Changes to a minibinder against an archaeal AP2/ERF domain-containing protein

The target is an AP2/ERF domain-containing protein from a Nanoarchaeota archaeon.

Target sequence: MAKNGLKCWRKNYDMESSISYSTSDREIQINKTDYGNRGLFAPKRKSKWGVFKFINNKPVQIIKNKSKQQAESFAKQYMKKHDTCKI

Starting binder sequence: SLLKHERELADILEEVMRETADLGLSDAERIALRVALIKKRAEEKLGDPNVAVFVSETDDGFYQYMVRAKSGTSVVREIEAQ

Every structure here, and every rise, fall or lack of change in binding, is a computational estimate rather than a measurement.

The first mutant changes the binder's Glu6→Asp, and computed binding goes down sharply. Glu6, in the first helix, rests against the target's Met15 and Glu16 and hydrogen bonds to Ser17 and the backbone of Glu16. Asp keeps Met15 and Ser17 but loses that Glu16 bond and sits near its like charge. A new bond from binder Arg68 to target Asn57 does not compensate, so the longer reach of Glu seems to matter.

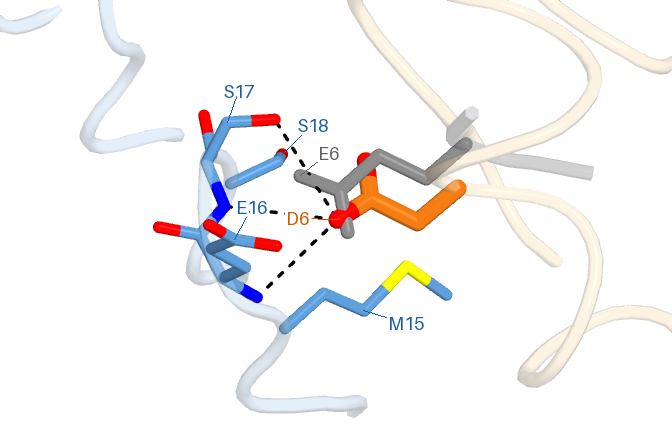
Glu6→Asp beside target Met15, Glu16 and Ser17, with the old side chain gray, the new one orange and target residues blue. In every panel, a dashed line is a polar contact in that particular model; only those that persist from model to model count as bonds in the text.

Gly72→Ala together with Ile79→Val also takes computed binding far down, leaving no reliable placement on the target. Both lie in the binder's third strand, where the Gly72 backbone hydrogen bonds to target Tyr13 and Gln29 and Ile79 has no lasting contact. An added methyl might crowd those bonds, but the pair does not isolate the cause.

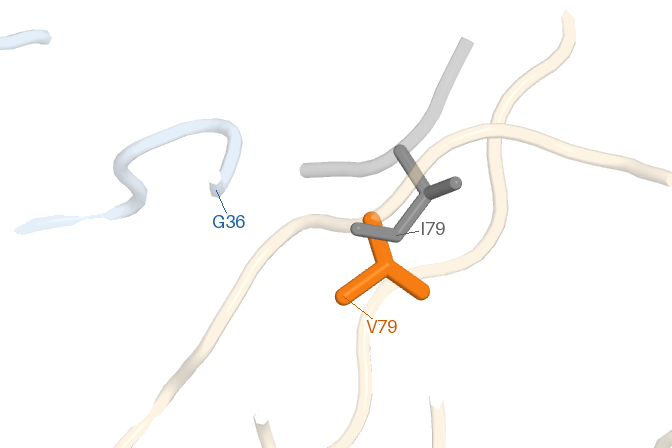
Ile79→Val with target Gly36.

With Arg68→Gln, computed binding drops steeply and the binding mode becomes uncertain. Arg68, in the second strand, forms a salt bridge with the target's Glu27 and lies against its Phe54. Gln is shorter and neutral, so it cannot supply the charge pair and probably covers less of the ring.

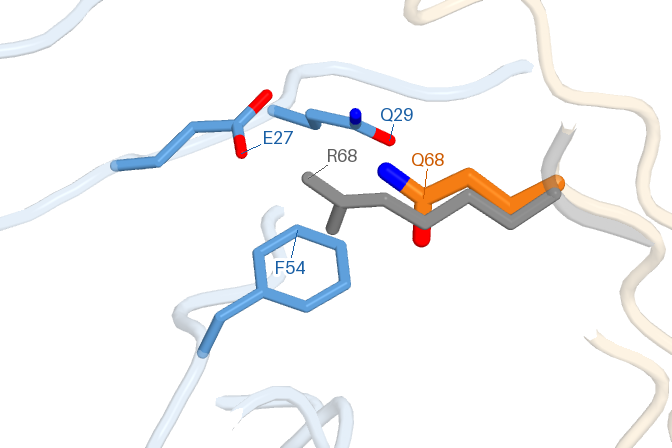
Arg68→Gln laid onto the parent's pose, with target Glu27, Gln29 and Phe54.

Arg18→Asn leaves computed binding about level. Arg18, in the first helix, has no consistent contact, and Asn only grazes target Asn37, which suggests a position outside the main interface. The change is not kept, and the starting design remains the parent sequence.

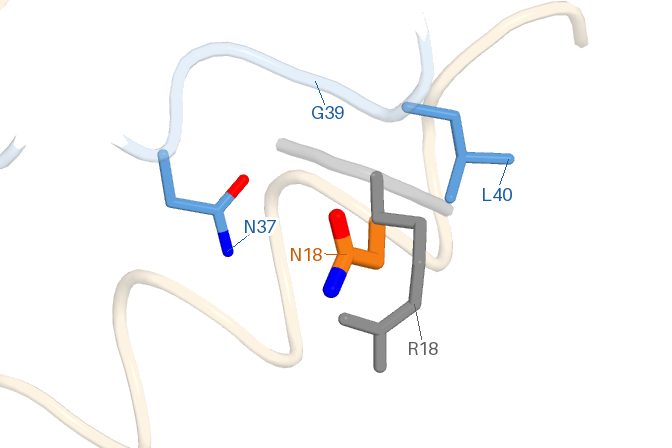
Arg18→Asn near target Asn37, Gly39 and Leu40.

The mutant combining Met66→Gln and Arg68→Tyr sends computed binding well down and has no dependable pose. Met66, in the second strand, sits against the target's Phe52, Phe54 and Pro59, a greasy patch that is likely a poor home for an amide. Tyr also gives up the salt bridge to target Glu27, so either change could be responsible.

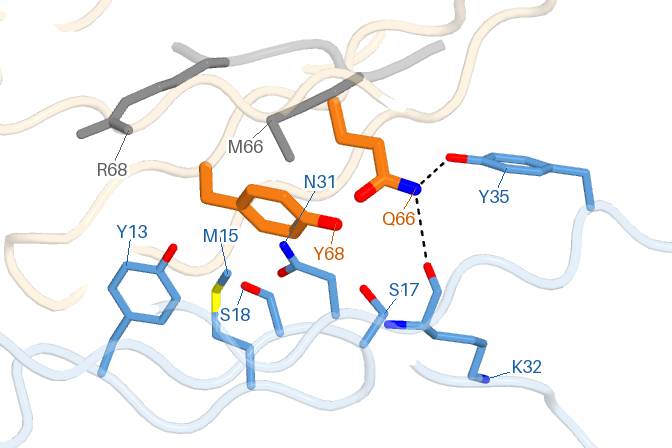
Met66→Gln and Arg68→Tyr, with target residues including Tyr13, Met15 and Tyr35.

Computed binding falls a long way with Gln64→Glu, and the complex is no longer modelled with confidence. Gln64, also in the second strand, touches target Thr33 and hydrogen bonds to target Gln61. Glu has nearly the same shape, so the likely cost is the added charge or the loss of the amide's hydrogen bond donor.

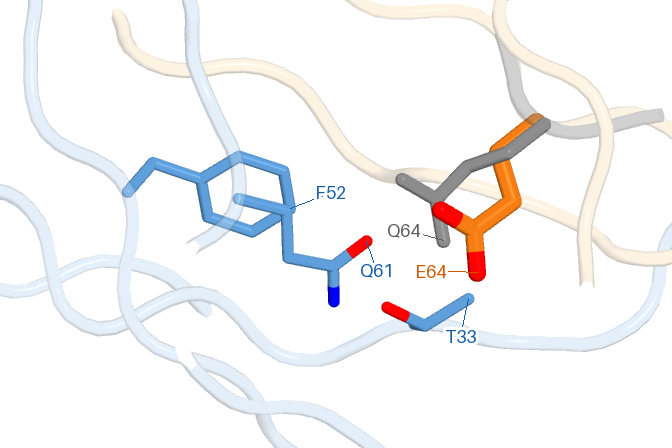
Gln64→Glu laid onto the parent's pose, with target Thr33, Phe52 and Gln61.

Pairing Glu6→Asp with Ile79→Val brings computed binding down, though less than Asp6 alone. Here Asp6 holds the hydrogen bonds to target Glu16 and Ser17, and binder Leu3 settles against target Met15. Those contacts may soften the loss, but it is unclear how Val79, still without a lasting contact, would bring them about. This mutant does retain a pose, making Ala72 the likelier problem in the earlier pair.

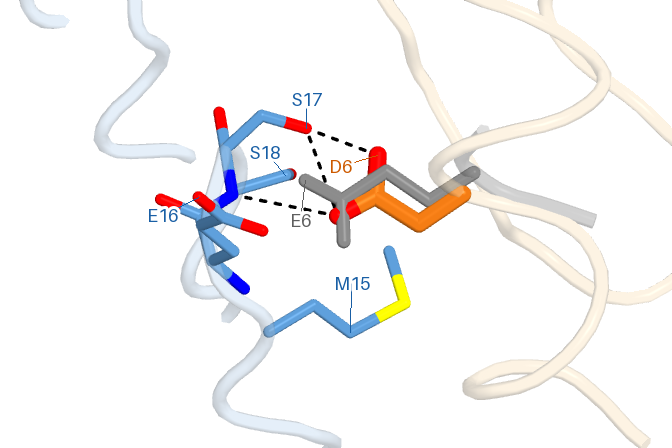
Glu6→Asp with target Met15, Glu16, Ser17 and Ser18.

Glu78→Tyr produces a large fall in computed binding, with no trustworthy pose. In the parent sequence, this third-strand residue leans on target Tyr35. That contact alone hardly explains the fall, though the target is rich in Lys and Arg and may favor an acid here.

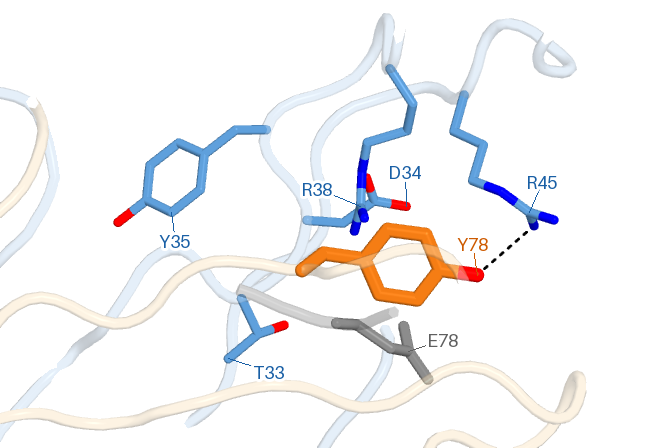
Glu78→Tyr with target Thr33, Tyr35, Arg38 and Arg45.

For Gln64→Ala, computed binding is again far down and the placement is unresolved. Ala can neither bond to target Gln61 nor offer much surface to target Thr33. Since both a charged lookalike and a small neutral residue lose ground, the amide itself appears to be what suits this site.

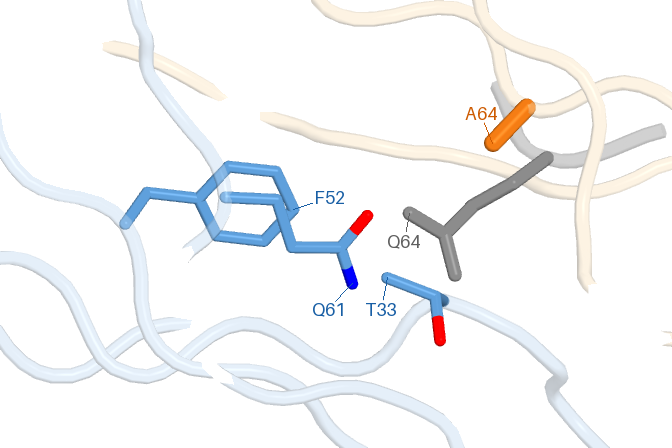
Gln64→Ala with target Thr33, Phe52 and Gln61.

Met66→Phe plus Glu80→Asp lowers computed binding greatly and leaves the pose in doubt. Phe is hydrophobic, but its rigid ring may fit between target Phe52, Phe54 and Pro59 less well than flexible Met. Asp shortens a third-strand side chain that reached target Arg38. Their shares of the loss cannot be separated.

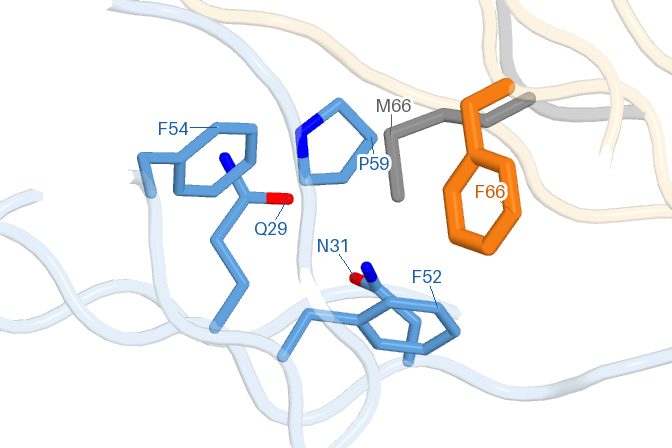
Met66→Phe laid onto the parent's pose, with target Phe52, Phe54 and Pro59.

When Glu6→Gln comes with Glu78→Lys, computed binding goes down heavily and no clear binding mode emerges. Gln neutralizes the side chain that bonds to target Glu16 and Ser17, while Lys reverses the charge beside target Tyr35. Both make the binder less negative, which plausibly works against it on a basic target.

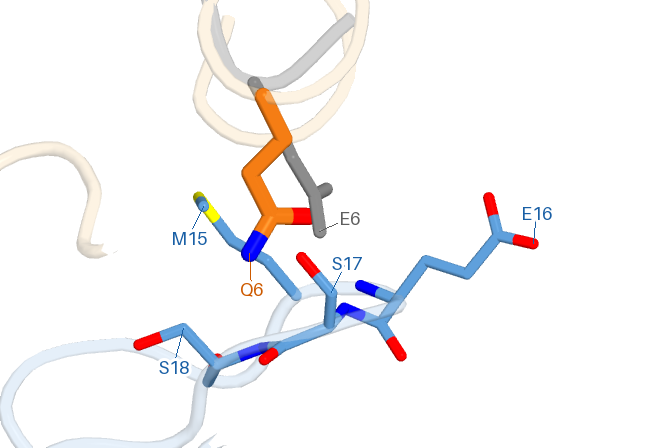
Glu6→Gln laid onto the parent's pose, with target Met15, Glu16 and Ser17.

Met17→His and Phe54→Lys together take computed binding down a long way, without a reliable pose. Binder Met17, in the first helix, only brushes target Asn37, whereas binder Phe54, in the first strand, lies against target Lys58 and Pro59. Replacing that ring with a positive charge next to a lysine is the more obvious suspect, although it is not tested alone.

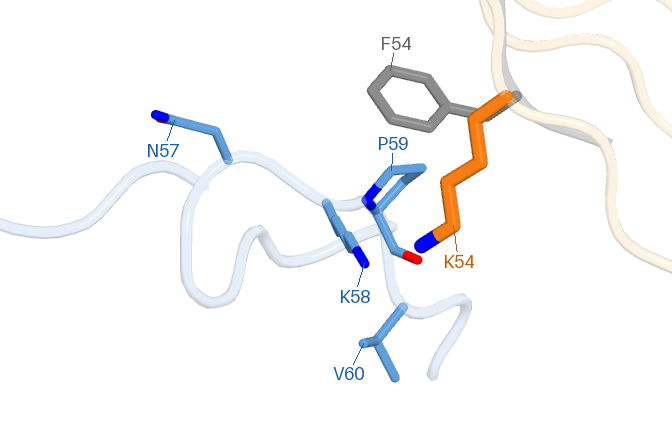
Phe54→Lys laid onto the parent's pose, with target Asn57, Lys58, Pro59 and Val60.

A steep drop in computed binding follows Glu78→His, and the pose is again uncertain. Like Tyr, His puts a ring in place of the acid next to target Tyr35. The shared result suggests that a ring does not make up for the lost negative charge.

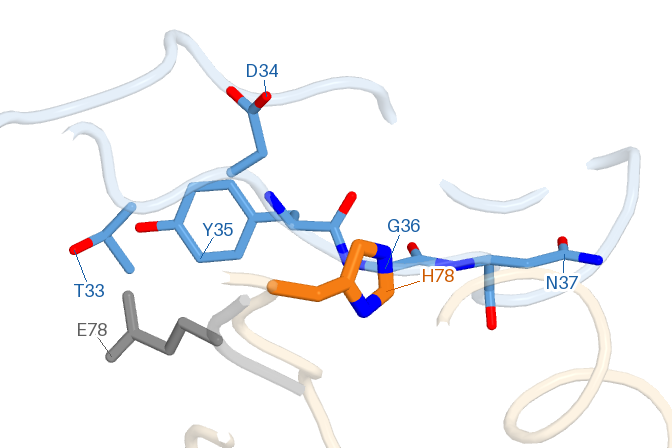
Glu78→His laid onto the parent's pose, with target Thr33, Asp34 and Tyr35.

Ser74→Ala cuts computed binding sharply and leaves no well-defined complex. Ser74, in the third strand, hydrogen bonds to target Gln29. Ala removes only the hydroxyl, so this small polar contact probably helps to position the strand.

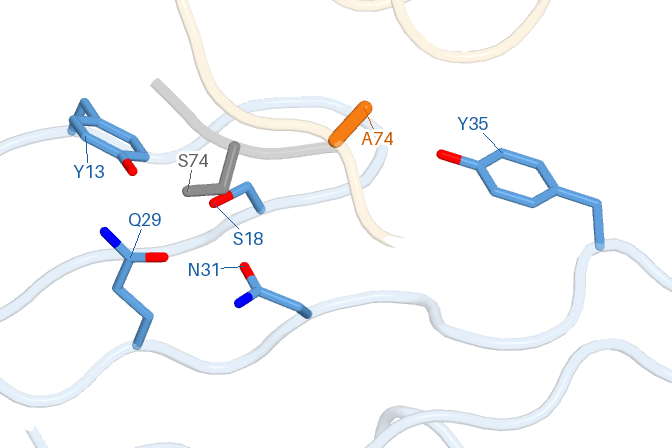
Ser74→Ala with target Tyr13, Gln29 and Asn31.

With Thr73→Val and Arg77→Phe, both in the third strand, computed binding goes up. Val keeps the contact with target Met15, offering it a methyl in place of a hydroxyl. Arg77 only skimmed target Thr33 and Tyr35, whereas Phe lies against Gly36 and Asn37 in the same loop. The pose shifts, bringing binder Glu6 and Ala10 onto target Tyr35 and binder Met17 onto target Phe41. Broader nonpolar contact with this loop may explain the gain, but neither change can claim it alone. This mutant becomes the parent sequence.

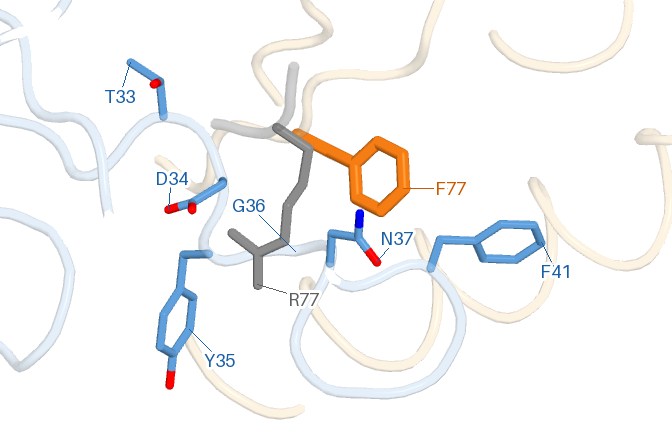
Arg77→Phe with target Tyr35, Gly36, Asn37 and Phe41.

On this new parent, Glu78→Leu moves computed binding down. In the shifted pose, Glu78 touches target Thr33, shares a backbone hydrogen bond with it and forms a salt bridge with target Arg45. Leu still touches Thr33, but its backbone bond moves to Asp34 and the salt bridge is gone. Binder Phe62 also leaves target Arg45, and binder Glu6 leaves target Tyr35. As with the other replacements here, the missing acid is a reasonable explanation.

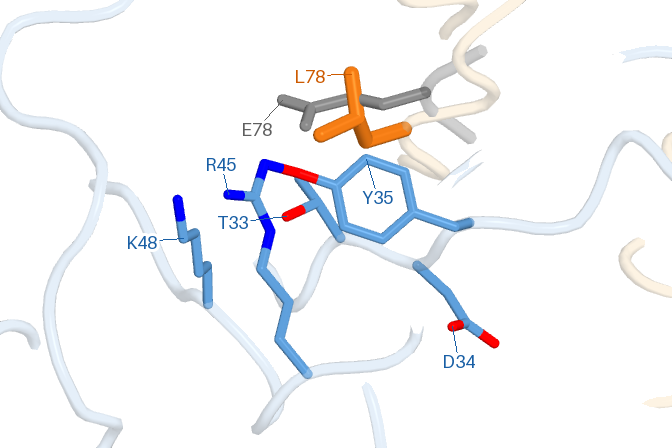
Glu78→Leu with target Thr33, Asp34, Arg45 and Lys48.

Computed binding also goes down with Phe62→Val. Phe62, in the second strand, rests on target Arg45, and the smaller Val makes no lasting contact. Binder Glu78 trades target Arg45 for Lys48, and the first helix loses its Glu6 contact with target Tyr35 and its Met17 contact with target Phe41. New contacts from binder Thr58 to target Lys64 and binder Phe77 to target Tyr35 do not offset this. The ring may help steady the pose.

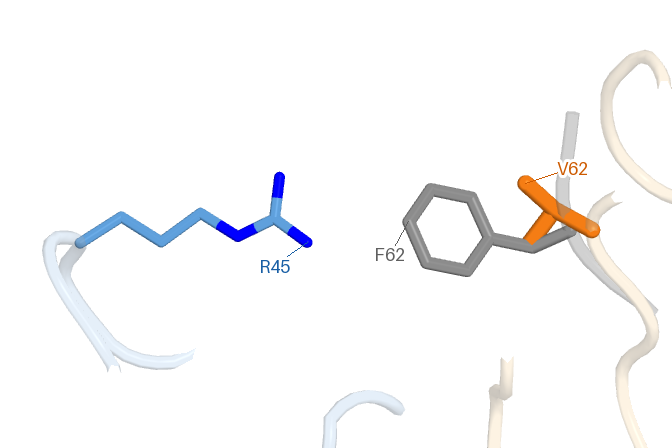
Phe62→Val with target Arg45.

Leu3→Val takes computed binding up, and the change is kept. Both residues, at the start of the first helix, only graze target Met15, so the local contact does not explain the gain. Elsewhere, binder Phe77 reaches target Phe41 and binder Glu78 forms a salt bridge with target Lys48, which may reflect a small resettling of the binder.

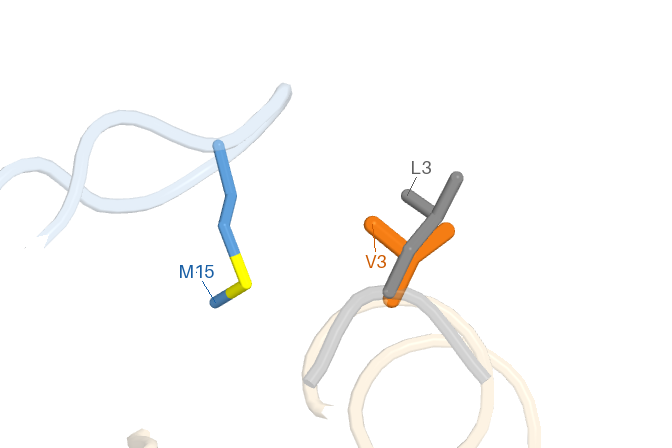
Leu3→Val with target Met15.

The best design overall carries Leu3→Val, Thr73→Val and Arg77→Phe. Its computed binding is up from the start, and its interface is predicted with confidence.

Final binder sequence: SLVKHERELADILEEVMRETADLGLSDAERIALRVALIKKRAEEKLGDPNVAVFVSETDDGFYQYMVRAKSGVSVVFEIEAQ

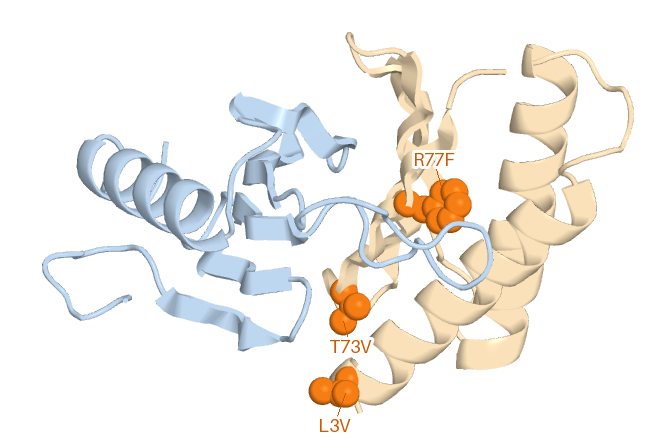
The whole final complex, with the target pale blue, the binder pale orange and the side chains that differ from the start as orange spheres.

The predictions favor a binder that keeps specific polar partners for the target: Arg68 for target Glu27, the Gln64 amide for target Gln61, the Ser74 hydroxyl for target Gln29, a full-length Glu6 for target Ser17, and an acid at position 78 near target Arg45 or Lys48. Changes tested only in pairs also support, less firmly, Gly72 beside target Tyr13 and Gln29, flexible Met66 on the target's aromatic patch, and binder Phe54 against target Lys58 and Pro59.

They also favor nonpolar contact with target Met15 and the loop from Tyr35 to Phe41, supplied jointly by binder Val73 and Phe77 with help from the first helix. Val is preferred to Leu at binder position 3 and Phe to Val at 62, although neither has a firm contact in the final model. The predictions argue against shortening Glu6, removing the charge of Arg68 or Glu78, and stripping or ionizing the polar groups that meet the target's glutamines, even by seemingly conservative changes.